# Reshaping a minibinder against PleD

The target is the response regulator PleD from Paeniclostridium sordellii, or possibly a single domain of it, and the binder is a helical miniprotein of 63 residues.

Target sequence: MTNLYNRKYLDYYMKKNKKHIVNNNISVILTDIDYFKNYNDSYGHIKGDKVIKEVANSIIENIKNYGIAIRYGGEEIVIVLPNTNIDEAKIIANKIQSSISEKNIEHKHSNVSDKLTISMGVYSKVYLYNDNIYSIIDNADKALYKAKSNGKNRYEIH

Starting binder: NLEPGETEDERILRPLRDPDAMTEDQLYNSIFVAEMRVERGDPEAAEDLRRLRDALARKLAAQ

This is the structural model for those sequences.
Amino acid sequence: MTNLYNRKYLDYYMKKNKKHIVNNNISVILTDIDYFKNYNDSYGHIKGDKVIKEVANSIIENIKNYGIAIRYGGEEIVIVLPNTNIDEAKIIANKIQSSISEKNIEHKHSNVSDKLTISMGVYSKVYLYNDNIYSIIDNADKALYKAKSNGKNRYEIH
Amino acid sequence: NLEPGETEDERILRPLRDPDAMTEDQLYNSIFVAEMRVERGDPEAAEDLRRLRDALARKLAAQ
């Protein structure tokens, strides 16, 4: 379906790279497609799957070798960016947002726009030896919740 | 500081896009990701991997 990795591969990635991640900045961007249930209900699951694929491709193109993108839920994608500080992550989040906007995907049943949009939550910290990537993702999820609460179609930082 | 023709965003992202601006840890992580992309058949990954490995070799030689 997509070229995204799964949670099992996230565990492998973190384990194999731990010594190059520890004591460096790490950023996580958690994404969610705005009104995606409405999209599927209106356009069908085949078109919904194509949209997930297009969002995933936009993410992969903007992160290149800097990290990995994980399909975390049905329409949630986690972006893990080792050796990436908050300023860099903000620029990457903006580039992803712009890339998706440029695809100009129709979504007449969104309450945010007549185009498909995403919301994103960003969290960055120095990764300590005893840190857990899932705790860092939880903090990005708090930022994602803020982005949705503040009107969607944006990123927030926790 | 900005290089000729470089935007502020490009300057900030330079360590993520230019292998010679990367730290050793960034290079090792980026090589791992490029290797995974090669395994998945990404047509651009082989050149990325070559550039990253060359930069790592230069950085190690300079120590």

The site on the target includes a helical stretch from Y9 to I21, another bearing E88, I91 and K95, and loops around N65, Y66 and N83. Every structure and binding verdict here comes from computation, not experiment. Each mutant is built on, and compared with, the best design so far, called the reference. Replaced residues are always the binder's.

1. Is D9->N + L13->F + F32->Y predicted to bind the target worse? In the binder's first helix, D9 touches target I91 and L13 lies against target E88, I91 and K95. On the second helix, F32 covers target Y12, Y13, K16 and N17. Yes, far worse: the model cannot place the mutant reliably. Extra bulk at 13 or 32 may crowd the interface, but the replacements cannot be judged separately.

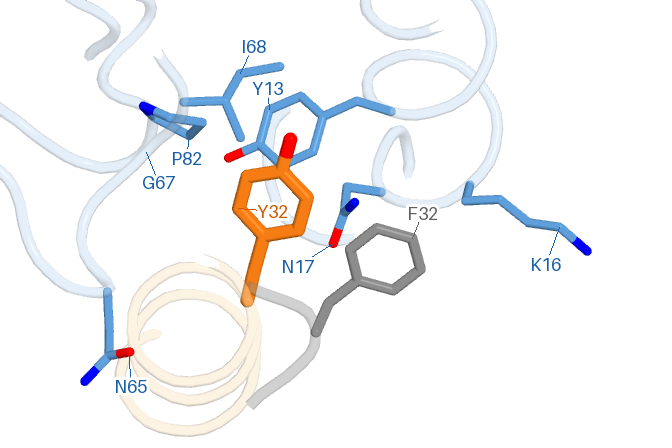
F32->Y overlaid on the reference pose near target Y13, K16 and N17, with the old side chain gray, the new one orange and target residues blue. These views use one predicted model apiece and draw its polar contacts as dashes; the description keeps to bonds found in a majority of the models.

2. Does L13->I + Q26->D + R37->F gain or lose predicted affinity? L13 rests on the target's E88 to K95 helix, while in the binder's second helix Q26 hydrogen-bonds to the backbone of target N83 and R37 to target N65. It loses a great deal, and again no trustworthy pose emerges. Altered branching at 13 and the loss of polar partners for the loops are all plausible causes.

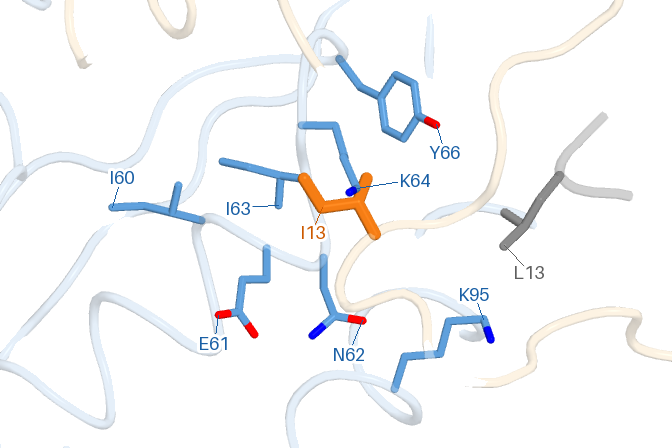
L13->I overlaid on the reference pose, with target N62, Y66 and K95.

3. What does E44->D do to modelled binding? E44, on the third helix, forms a salt bridge with target K64. Nothing notable; binding holds steady. The shorter aspartate makes no lasting contact, and binder R17 slips off target Y66. The salt bridge seems dispensable, as exposed charge pairs often are, so the reference keeps E44.

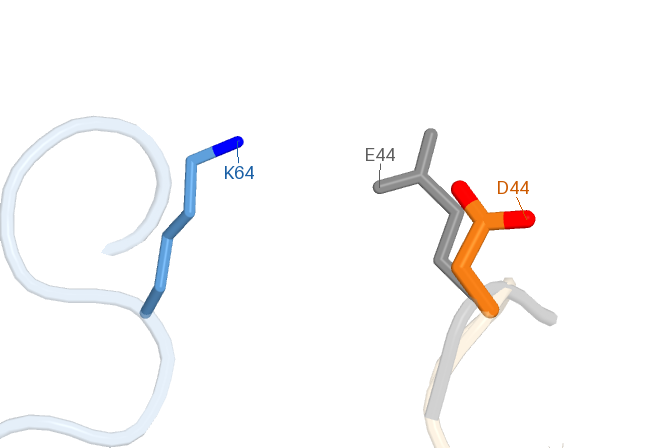
E44->D beside target K64.

4. Is N29->I predicted to be a stronger binder or a weaker one? N29, on the second helix, only grazes target N17, P82 and N83. Neither; it comes out about equal. Isoleucine settles against target N17, H20 and P82, but the added packing brings no clear benefit in this design and is not kept.

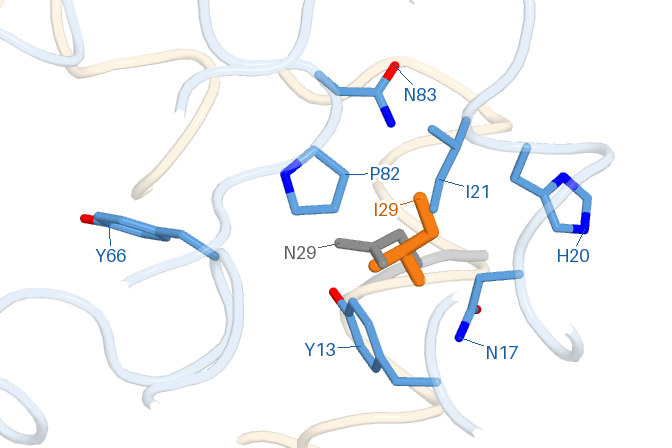
N29->I among target N17, H20, P82 and N83.

5. What consequence does R40->K have for computed binding? R40, late in the second helix, hydrogen-bonds to the backbone of target N3 and leans on target Y5. None to speak of. Lysine does the same, although binder R17 loses touch with target Y66. Either long, positive side chain apparently serves, and R40 stays.

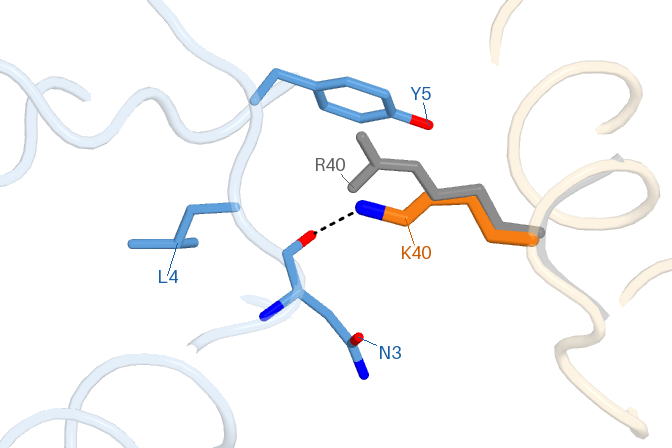
R40->K next to target N3, L4 and Y5.

6. Which way does D25->L move predicted binding? D25, early in the second helix, hydrogen-bonds to target H20 and N24 and sits against H20. Neither way. Leucine gives up the hydrogen bonds but still touches H20, while small contacts come and go elsewhere. Those bonds probably add little net benefit, since water can satisfy the same groups. The reference is unchanged.

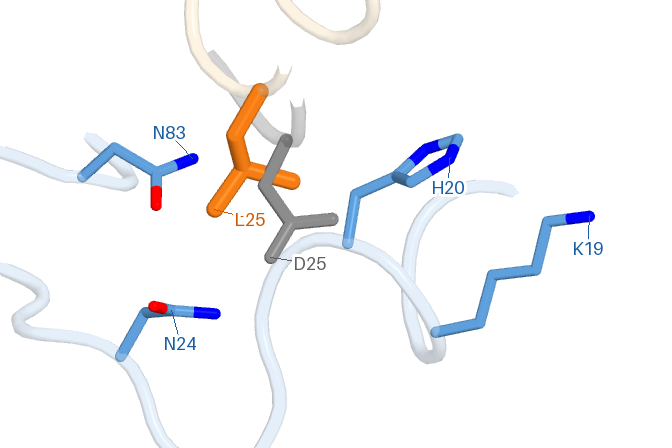
D25->L near target K19, H20 and N24.

7. Is E39->Y expected to bind worse? E39, on the second helix, has no persistent contact with the target. No, about equally. Tyrosine finds no steady partner either, so its ring offers nothing and is not adopted.

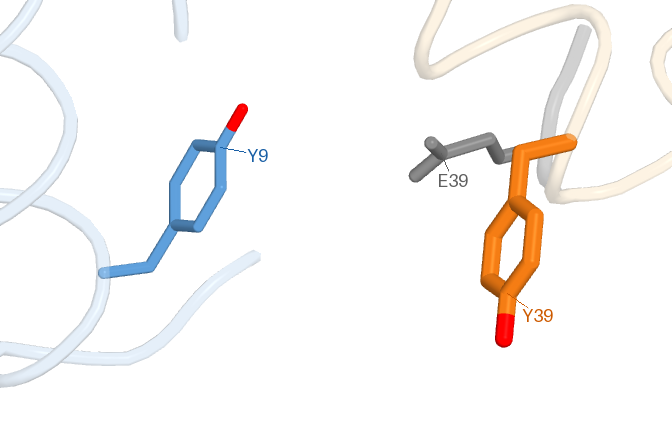
E39->Y with target Y9.

8. Does Q26->M gain or lose modelled affinity? Q26 lies against target N83 and hydrogen-bonds to its backbone. Neither; affinity is conserved. Methionine keeps the packing without the bond, which suggests that position 26 need not be polar. The reference retains Q26.

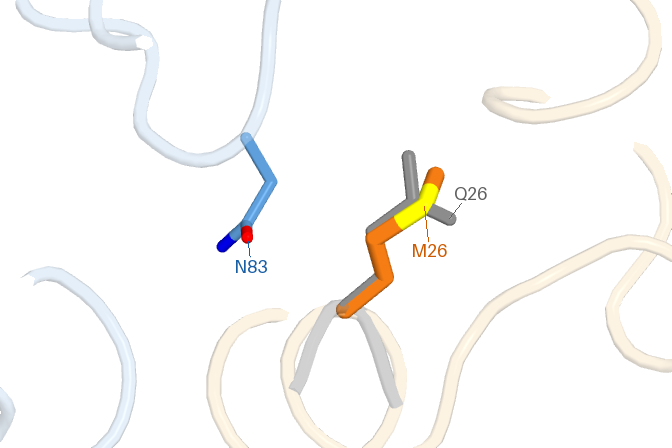
Q26->M beside target N83.

9. What does D25->Y + F32->N + V33->S do to predicted binding? D25 bonds to target H20 and N24, F32 spans target Y12, Y13, K16 and N17, and V33 meets target Y13, N65 and G67. It weakens binding sharply. Binder Y25 only packs on target H20, binder N32 holds target K16 and N17, and binder S33 touches just target N65. A new hydrogen bond from position 32 to target N17 and a salt bridge from binder E35 to target K16 do not compensate. Lost nonpolar cover over the target's tyrosines is the likely cost, though no replacement is tested alone.

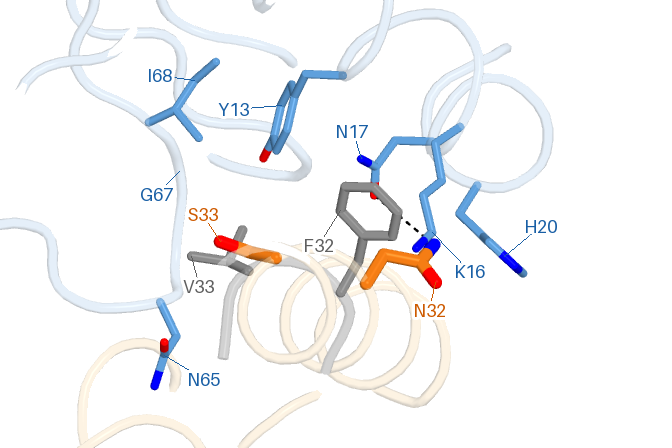
F32->N + V33->S facing target Y13, K16, N17 and N65.

10. Does E39->A make a stronger or a weaker binder in the model? The glutamate at 39 has no regular partner on the target. Neither; the two are equivalent. Alanine also stays out of contact. With large and small side chains making no difference, this position appears to lie outside the working interface, and E39 remains.

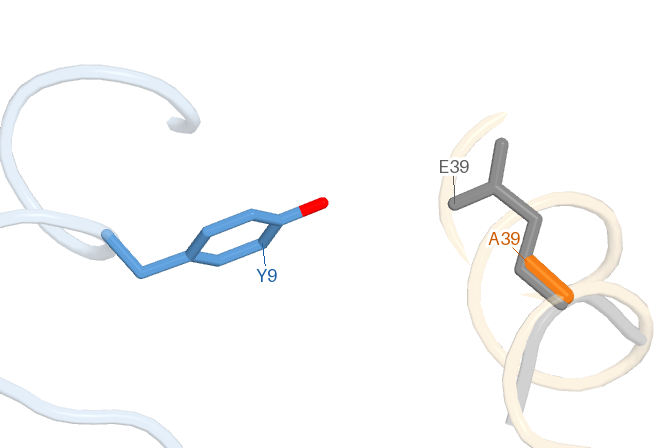
E39->A with target Y9.

11. What consequence does I12->T + Q26->I + M36->E have for predicted binding? I12, in the first helix, touches target E88 and I91. Q26 bonds to target N83, and M36, in the second helix, lies among target Y5, Y9 and Y13. Binding becomes stronger, and this mutant is the new reference. Each new side chain keeps some packing: T12 on target I91, I26 on target N83 and E36 on target Y9. Elsewhere, binder L16 reaches target T84 and binder R17 gains a hydrogen bond to target Y66, while binder V33 leaves target Y13 and G67 and binder S30 trades its bond to target N65 for packing. The binder may be seating itself differently, but no single replacement can take the credit.

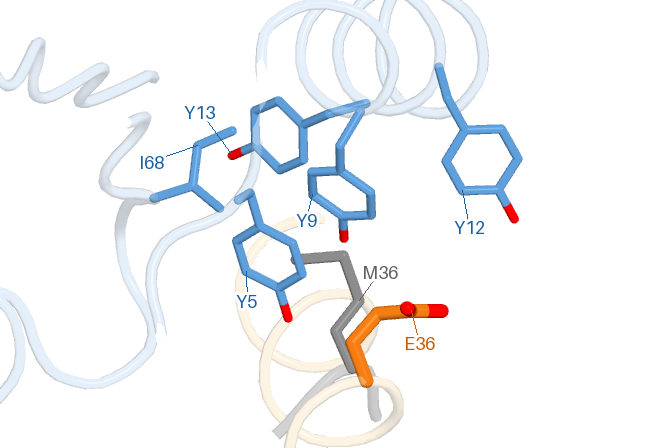
M36->E among target Y5, Y9, Y12 and Y13.

12. In which direction does N29->I shift computed binding on this reference? Here N29 brushes target N17, H20, I21, N65, P82 and N83 without engaging any firmly. Upward: binding improves, and the replacement is carried forward. Isoleucine packs against target N17, H20 and P82, plausibly filling a hollow where the histidine and proline rings suit a nonpolar group. It made the same contacts in mutant 4 without a gain, so contacts alone do not explain the difference. Its value seems to depend on the rest of the binder.

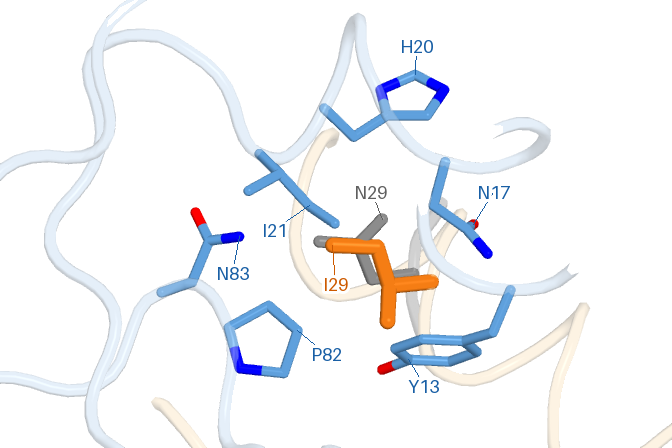
N29->I with target N17, H20, I21 and P82.

13. Is L16->I predicted to bind worse? L16, in the first helix, nestles against target Y66, T84 and E88. Yes, much worse, and the model finds no dependable arrangement for the complex. Isoleucine matches leucine in size but branches nearer the backbone, so this spot probably selects for shape as well as oiliness.

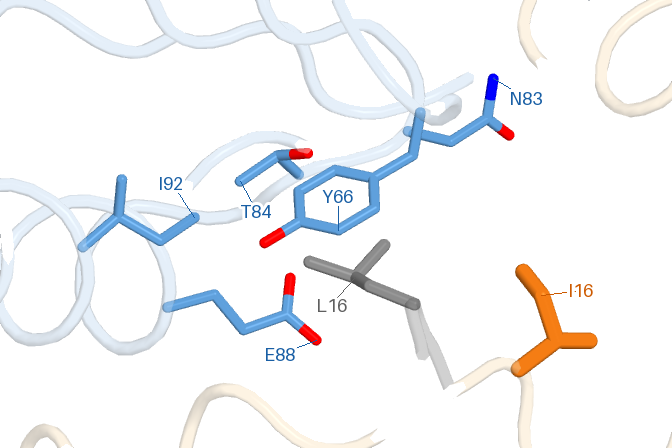
L16->I overlaid on the reference pose, with target Y66, T84 and E88.

14. Does D9->G + L16->R + Y28->K gain or lose expected affinity? D9 touches target I91, L16 sits among target Y66, T84 and E88, and Y28, on the second helix, rests on target H20. It loses heavily. Glycine hardly reaches I91, lysine still meets H20, and arginine packs on Y66 and hydrogen-bonds to T84. Binder R17 loses its hold on target Y66 and the backbone of target N62. Given mutant 13, position 16 is a natural suspect, though glycine could also loosen the helix.

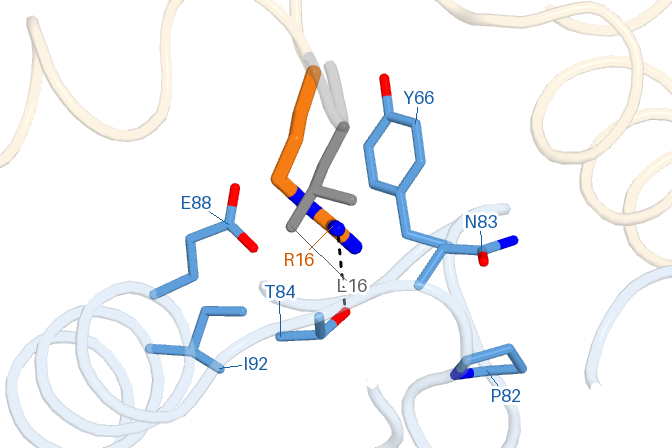
L16->R near target Y66, T84 and E88.

15. What does L16->Y do to modelled binding? The leucine's partners are target Y66, T84 and E88. It weakens binding greatly. Tyrosine keeps those partners and adds hydrogen bonds to T84 and, through the backbone, to Y66. However, binder R17 again lets go of target N62 and Y66. Taken with isoleucine and arginine, this suggests that departing from leucine's shape upsets how the first helix sits, which extra hydrogen bonds cannot repair.

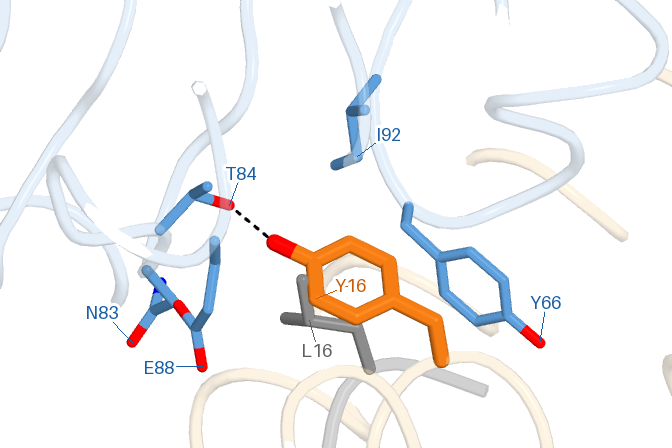
L16->Y near target Y66, T84 and E88.

16. Is L13->V predicted to be a stronger binder or a weaker one? In the reference, L13 contacts target E88, I91, I92 and K95. A much weaker one. Valine still meets E88 and I91 but falls short of I92 and K95. Binder L16, R17 and V33 also lose contacts, with target T84, N62 and N65 respectively. Leucine's reach and shape probably anchor this helix, which would also fit the setbacks in mutants 1 and 2.

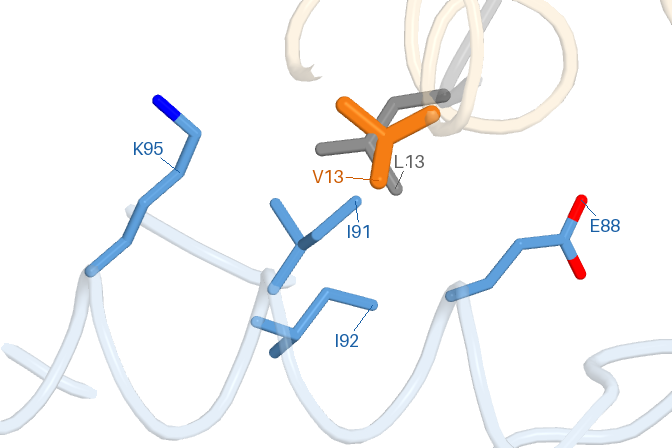
L13->V against target E88, I91, I92 and K95.

17. What consequence does D25->T + Y28->W + R37->L have for computed binding? D25 hydrogen-bonds to target H20 and N24, Y28 lies on target H20, and R37 hydrogen-bonds to target N65. Binding becomes far weaker. Threonine and tryptophan both touch H20, but the bonds from 25 and 37 are gone, and leucine merely skims target Y5. Binder R17 also loses its bond to target Y66. Because D25->L was tolerated earlier, suspicion falls more on losing R37 or on tryptophan's bulk, though neither is isolated.

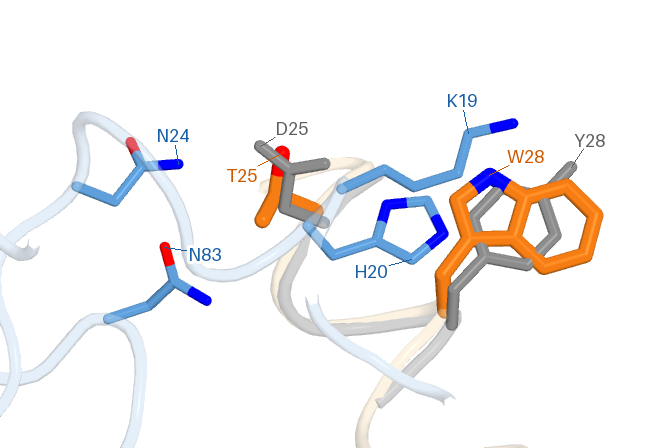
D25->T + Y28->W around target K19, H20 and N24.

18. Which way does Y28->H move predicted binding? Y28 sets its ring against target H20. There is no real change. Histidine makes the same contact, so a smaller ring seems sufficient, and the reference keeps Y28.

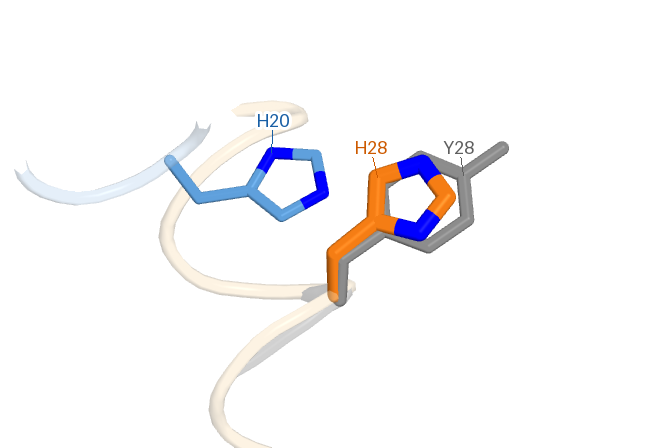
Y28->H beside target H20.

The best design overall is mutant 12, which carries I12->T + Q26->I + N29->I + M36->E. It is predicted to bind better than the start, with a confidently modelled interface.

Final binder: NLEPGETEDERTLRPLRDPDAMTEDILYISIFVAEERVERGDPEAAEDLRRLRDALARKLAAQ

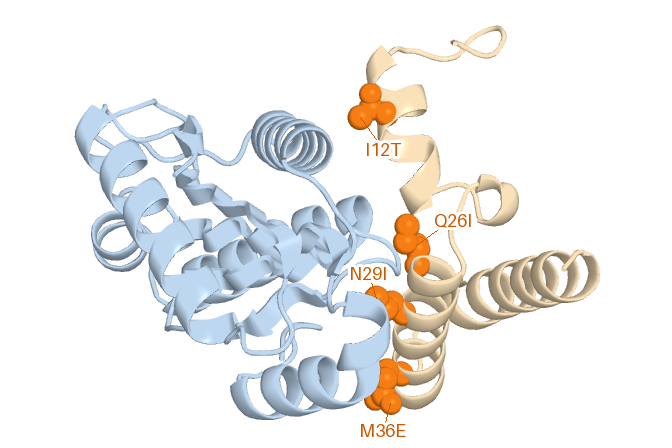
The final complex, with the target pale blue, the binder pale orange and side chains that differ from the start as orange spheres.

So what does this target want? Most clearly, the predictions favor leucine at binder positions 13 and 16, the first against target E88, I91, I92 and K95, the second against target Y66, T84 and E88. Next door, binder R17 hydrogen-bonds to target N62 and Y66, and several much weaker mutants lose one or both of those bonds, although R17 itself is never varied.

On the second helix, the predictions favor isoleucine at 29, against target N17, H20 and P82, in the company of binder T12, I26 and E36, a trio supported only as a group. They also lean toward keeping nonpolar F32 and V33 and the bond from R37 to target N65, on evidence from combined replacements alone. There is more freedom at binder positions 25, 26, 28, 39, 40 and 44, where the single replacements tried leave predicted binding about level.

The things to avoid, by these predictions, are shortening, rebranching or enlarging the two leucines, and trading well-fitted nonpolar packing for extra hydrogen bonds.